# A minibinder on a dienelactone hydrolase surface

The surface this minibinder covers runs from a hydrophobic loop, flanked by helices bearing charged and polar side chains, to a site that mixes greasy, aromatic and acidic groups. It belongs to a dienelactone hydrolase domain-containing protein from Gammaproteobacteria.

Target sequence: MQHLVIVSDIFGLCAGFNRLAQDLAATAAVQMQLIDPYQGAAQHFADEQQAYAAYSAQCGHDIYAGQVLQALQTVLQPFELAIGFSAGASALWRALADIETSTVKQAVLFYPGQIHRHLFVTPQVPTQIIFGASEPHFALADICAQLQQKPGVGAVATPFAHGFMNPASQAFNATGYYHHSAELQQLLR

Starting binder, 66 residues: LEGLTLAELKALAKRYERAGDYEEFQRVMQRIYELLIAQGETELAEYYAEMAKLNRAANEQPDDSY

The predicted pose of the binder on its target:
Amino acid sequence: MQHLVIVSDIFGLCAGFNRLAQDLAATAAVQMQLIDPYQGAAQHFADEQQAYAAYSAQCGHDIYAGQVLQALQTVLQPFELAIGFSAGASALWRALADIETSTVKQAVLFYPGQIHRHLFVTPQVPTQIIFGASEPHFALADICAQLQQKPGVGAVATPFAHGFMNPASQAFNATGYYHHSAELQQLLR
Amino acid sequence: LEGLTLAELKALAKRYERAGDYEEFQRVMQRIYELLIAQGETELAEYYAEMAKLNRAANEQPDDSY
Repeated sequence: MQHLVIVSDIFGLCAGFNRLAQDLAATAAVQMQLIDPYQGAAQHFADEQQAYAAYSAQCGHDIYAGQVLQALQTVLQPFELAIGFSAGASALWRALADIETSTVKQAVLFYPGQIHRHLFVTPQVPTQIIFGASEPHFALADICAQLQQKPGVGAVATPFAHGFMNPASQAFNATGYYHHSAELQQLLR
Repeated sequence: LEGLTLAELKALAKRYERAGDYEEFQRVMQRIYELLIAQGETELAEYYAEMAKLNRAANEQPDDSY
């Protein structure tokens, strides 16, 4: 039994996020913890603007990072893999600096849009960061150059847009989704 | 900040960044830079200088990224 934690983007527990969780569980015996910014309430946002308004009103970046850290610290068994998306990737990035090294074996972060505000963070575990082609708030090349110098940290860009892993996003890309879902499944095998 | 080791300065920088106290973070990062230059670690000093520059640019923007 492998333990997996997934930290949702601003869309929360939605059909797209549940589909991803089901796809990851299809190839191995996994026990899965889902973390979302809305206290487990299912969400049906029409777009990123609506989702971000709710995220900002009900959670916010600092609360989400604290919730992720608390969740990682309260589990008695280590996670084989921790995965974060967008705002959830940034929250996970911040939390990974403060965990014991035995808490999570490795982490994968998709398009963390707040990471440029937390560059001093050094995660305690191997961490791979997968960006889209660009981010509106920072020059991706500059941020990747900083991240790639950290011990145990990898950072790569993809040709896809921020949000490409979630069908709820206008940026969803099926090629990117299936390629990266397969890579994640290989880490669970 | 004078007399603190690199390890102590890094611990302070971590606490200030986490707390969002970016004015104090910048002061500590400048001291890290100066200490590394004095030790002849020029390349590592420039790494921290660039990090501080990017942090300052980020914190002069609205906090609306996700």

The binder's three helices gather around target F120, with helix 1 also reaching target D98 and helix 3 lying along target Q146. Its tail passes target R117 and H137 and ends in Y66. All structures and binding outcomes here are computed predictions, not laboratory measurements. Each mutant is built on the current lead, the best design up to that point.

## Helix 1 and the tail

Benchmarked against the starting design, K10V ranks lower for predicted binding. Valine still touches target F120, but hydrogen bonds disappear from binder E17 to the target's L119 and F120 backbone, and from binder D63 to target Y52. A branched residue may sit less comfortably in helix 1. K10 stays.

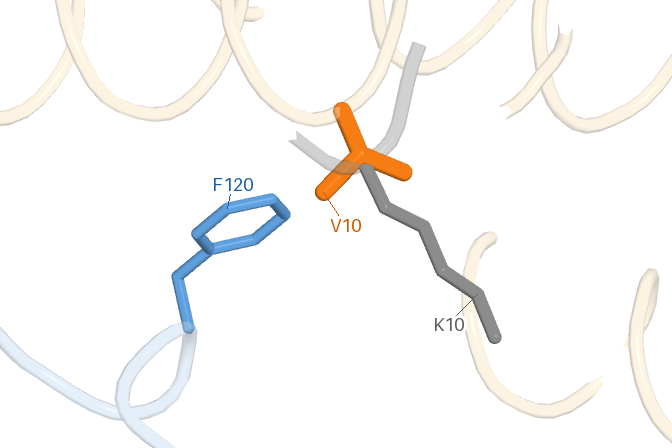
K10V beside target F120, with the old side chain gray, the new one orange and target residues blue. These views use one predicted model apiece and draw its polar contacts as dashes; a bond that most other predictions lack is treated as absent in the text.

With K14H and S65T together, the binder's modelled hold is stronger. In helix 1, histidine trades lysine's salt bridge with target D98 for a hydrogen bond and loses the bond to target A97. In the tail, threonine keeps serine's bonds to target H61, G113 and Q114, while binder Q61 gains contact with target H137. Neither mutation can take individual credit, and both enter the current lead.

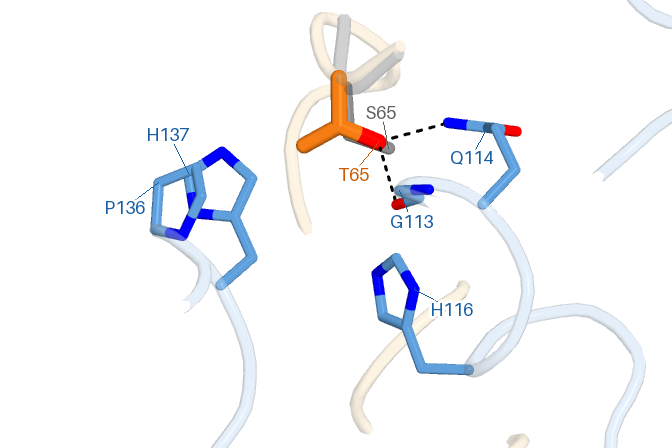
S65T among target G113, Q114, H116, P136 and H137.

## Along helix 3

The binder carrying Y47L roughly matches the current lead in predicted binding. Leucine keeps the backbone hydrogen bond to target Q146 and the contact with Q149, so tyrosine's other interactions with Q146 seem dispensable. The mutation is not kept.

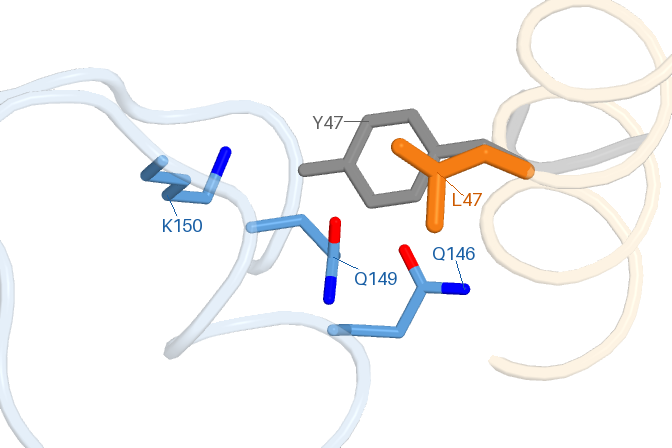
Y47L near target Q146, Q149 and K150.

The prediction for N59Y is a gain. Asparagine, at the end of helix 3, hydrogen-bonds to target R117. Tyrosine bonds to that arginine's backbone and also rests against it, plausibly because a broad ring suits arginine's long side chain. N59Y joins the current lead.

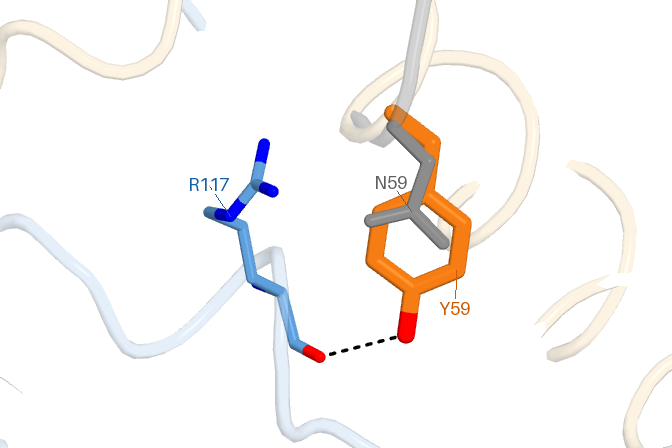
N59Y beside target R117.

E17T and L54Y together send predicted binding sharply down. In helix 1, threonine loses glutamate's hydrogen bond to target H118 and only grazes F120. In helix 3, tyrosine exchanges contact with target L119 for I143. Either change could be responsible, and both are dropped.

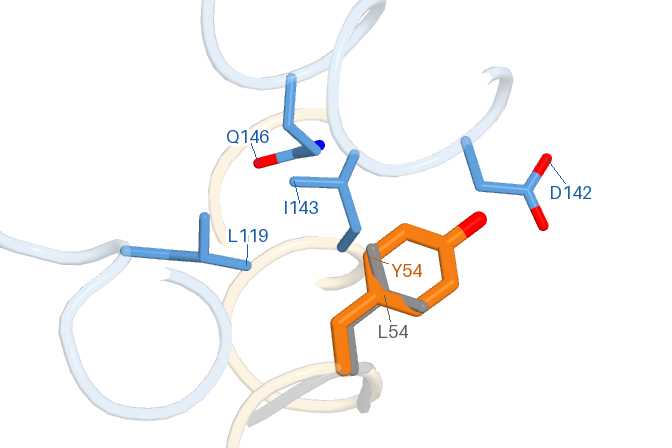
L54Y among target L119, D142, I143 and Q146.

## The tail's tip and the helical face

Compared with the current lead, Y66H ranks far lower for computed binding. Histidine preserves the terminal tyrosine's contacts with target I10, E48 and Y52, and even adds hydrogen bonds to E48, S86 and A87. The contacts do not explain the loss, though the smaller, more polar ring may fill this site less well.

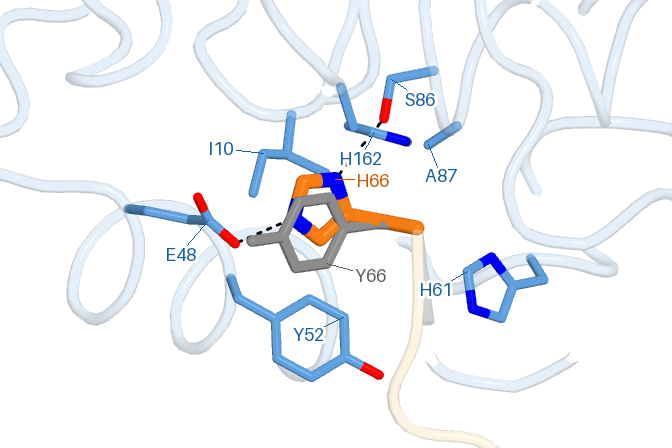
Y66H with target I10, E48, Y52, S86 and A87.

In the E17S and R18K mutant, the expected grip is much weaker. Lysine keeps arginine's salt bridge to target D98, and serine bonds to the backbone of target F120. However, helix 1 picks up target R94 and V121 while binder K10 leaves target F120, suggesting that the helix settles into a less favorable position.

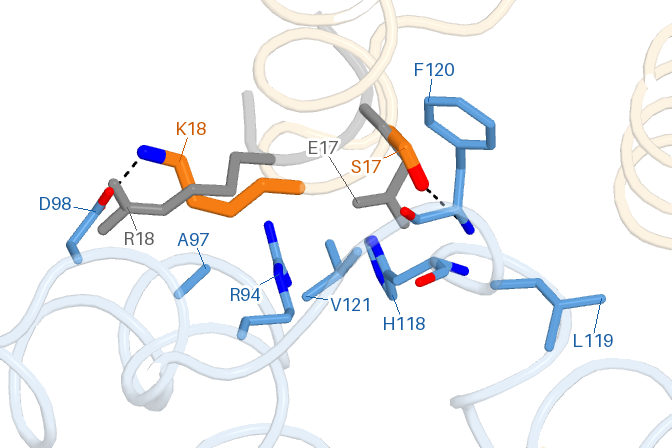
E17S and R18K near target R94, D98, H118, F120 and V121, with the old binder laid onto the new pose.

Carrying L54Y alone, the binder is predicted to underperform the current lead. Tyrosine retains leucine's contacts with target L119, D142 and Q146 and adds I143, so the trouble may be its bulk. The drop is smaller than with E17T included, implying that the threonine carries its own cost in that pair.

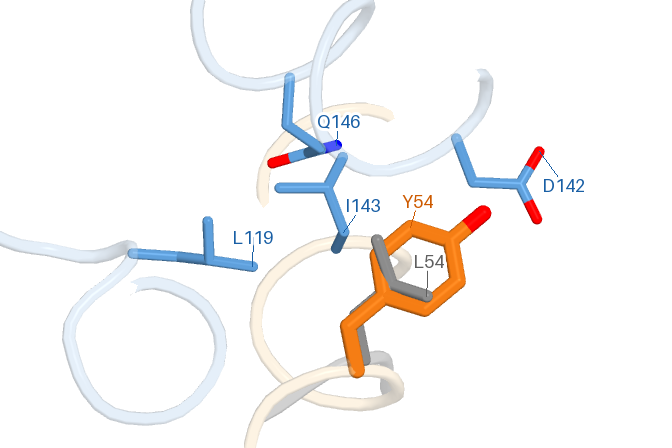
L54Y against target L119, D142, I143 and Q146.

The computed verdict on A13I with Y66N is a large loss. In the current lead, A13 in helix 1 meets target F120, and Y66 meets target I10, E48 and Y52. The mutant cannot be placed reliably on the target, so its contacts offer no explanation.

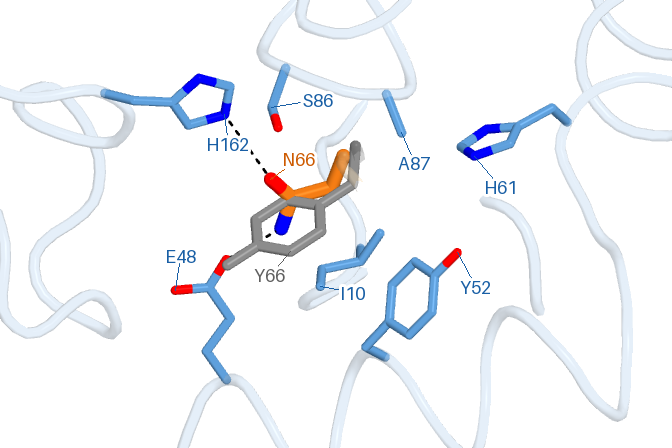
Y66N with target I10, E48, Y52, S86 and A87.

## Around target F120

Y47F and M51F, both in helix 3, take predicted binding far below the current lead. The original tyrosine lies against target Q146 and Q149, and the methionine against target L119 and F120. A rigid ring might not fit where methionine can bend, but the modelled arrangement is too uncertain to blame either mutation.

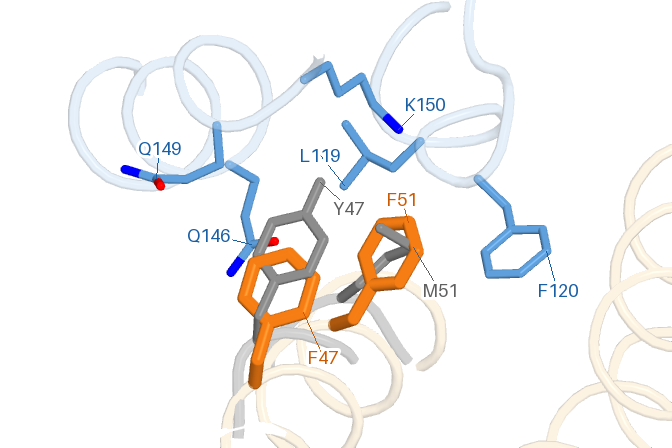
Y47F and M51F with target L119, F120, Q146, Q149 and K150.

Set against the current lead, F25L with A58V ranks much lower for modelled binding. In helix 2, leucine hardly reaches target F120, which phenylalanine leans on. In helix 3, valine still touches target H116 and R117 but loses alanine's backbone hydrogen bond to R117. Lost aromatic packing, crowding near the arginine, or both could matter.

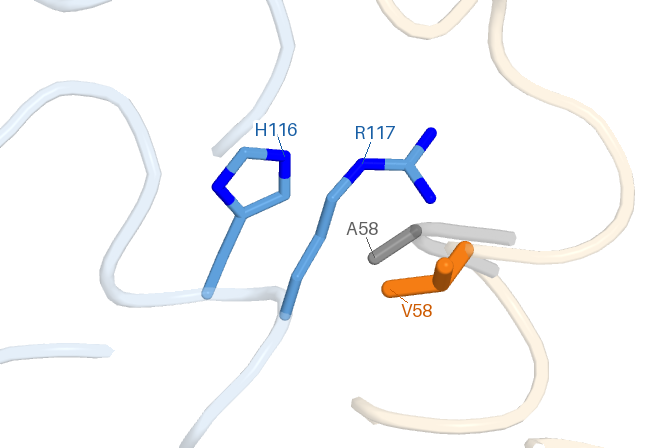
A58V beside target H116 and R117.

With M29A and E50A, the predicted hold is far weaker. Trimming the helix 2 methionine removes its contact with target F120, whereas position 50 in helix 3 only brushes target Q146 before and after. A gap beside F120 is the likelier cause, although the pair does not isolate it.

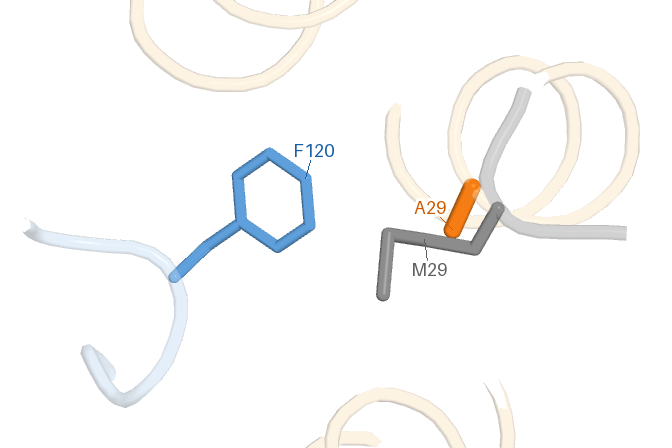
M29A beside target F120.

The binder with A13I alone falls far short of the current lead in computed binding. Isoleucine touches target F120 as alanine does, but neighboring binder H14 loses its contact with that ring. Position 13 appears to have room only for something small.

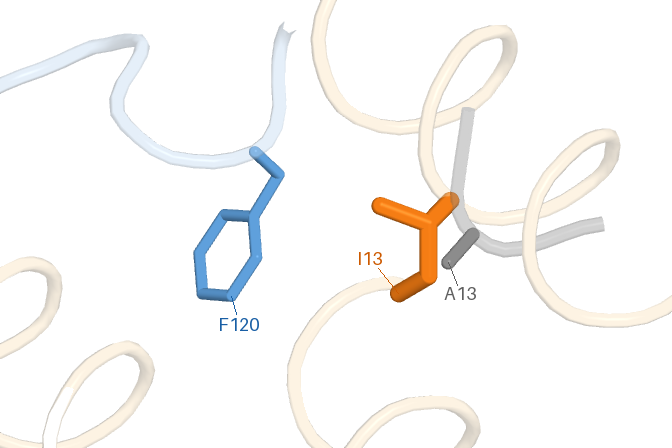
A13I beside target F120.

## The end of the tail

The prediction for Y66R is a heavy loss. Arginine forms a salt bridge with target E48 and still meets I10, but gives up tyrosine's contact with target Y52. Together with Y66H, this suggests that extra polar bonds cannot replace a large aromatic ring here.

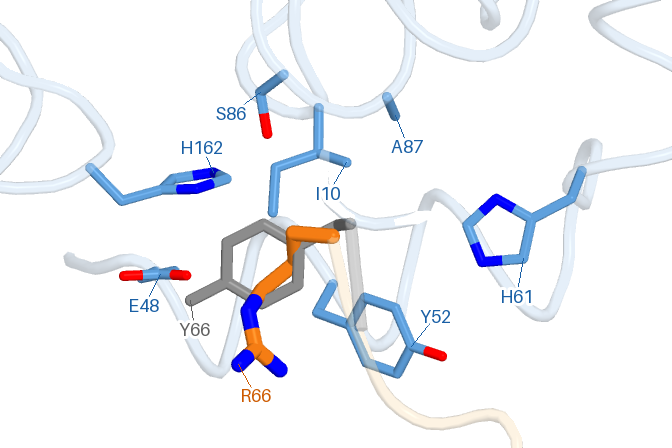
Y66R with target I10, E48, Y52, S86 and A87.

T65S, restoring the starting serine, leaves predicted binding about flat. Both residues hydrogen-bond to target H61, G113 and Q114, although binder Q61 loses touch with target H137. Threonine's extra methyl seems to matter little, and the current lead keeps T65.

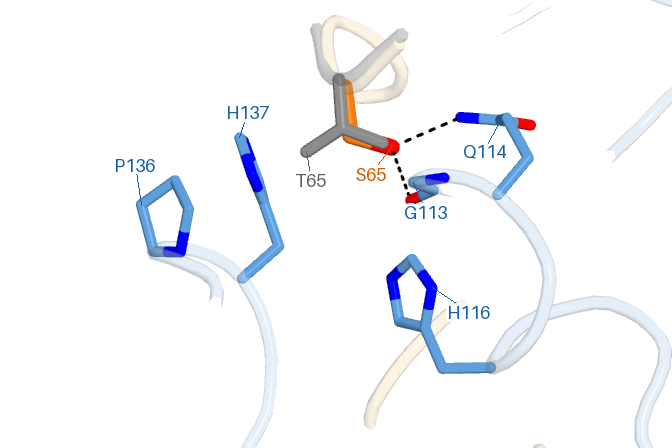
T65S among target G113, Q114, H116, P136 and H137.

## The polar side of helix 1

Benchmarked against the current lead, E17L ranks far lower for predicted binding. Leucine cannot make glutamate's hydrogen bond to target H118, and only skims R117, H118 and F120. As the serine and threonine mutants also hint, this position seems to need both reach and polarity.

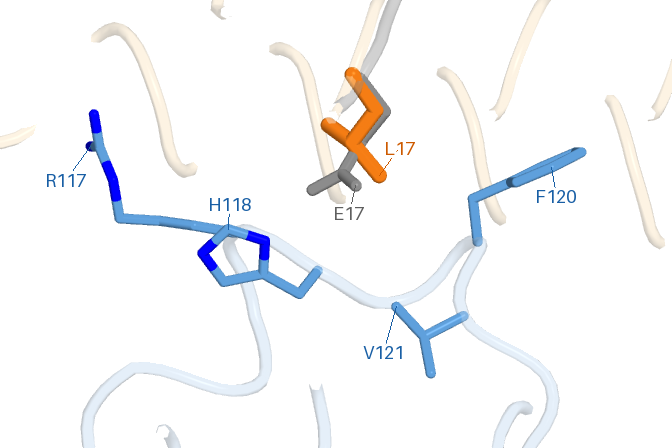
E17L near target R117, H118, F120 and V121.

With H14K, restoring the starting lysine, the modelled hold is stronger. A salt bridge to target D98 replaces histidine's hydrogen bond, and binder E17 switches from bonding target H118 to bonding the L119 and F120 backbone. A flexible, positive side chain probably suits the aspartate better. The mutation is kept.

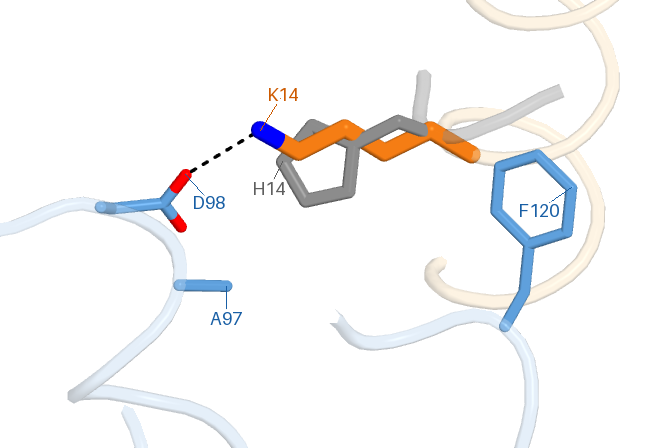
H14K near target A97, D98 and F120.

## The whole interface

The best design differs from the start only by N59Y and S65T, and is predicted to bind far better. N59Y shows a gain as a single mutation. The earlier gain from K14H with S65T remains unexplained, since undoing either one in the Y59 background does no harm.

Final binder: LEGLTLAELKALAKRYERAGDYEEFQRVMQRIYELLIAQGETELAEYYAEMAKLNRAAYEQPDDTY

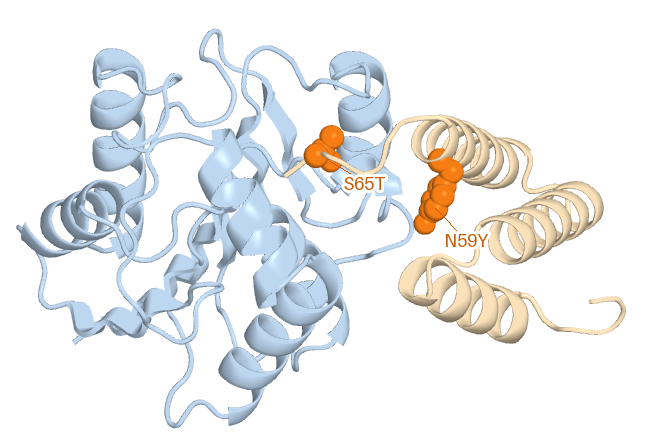
The final complex, with the target pale blue, the binder pale orange and the side chains changed by N59Y and S65T as orange spheres.

The predictions favor a snug cradle around target F120, with a long K10, a small A13 and, judging from paired mutations, the original hydrophobic F25, M29 and M51. Beside it, they favor positive K14 facing target D98, which binder R18 also meets, and a long, polar E17 that reaches the target's loop.

Farther along the binder, they favor tyrosine at 59 against target R117 and tyrosine at 66 against target I10, E48 and Y52. Position 65 accepts serine or threonine, and position 47 tyrosine or leucine. They disfavor adding bulk at 13 or 54, making E17 shorter or greasy, and trading the terminal tyrosine for a smaller or charged side chain, even one that brings new polar bonds.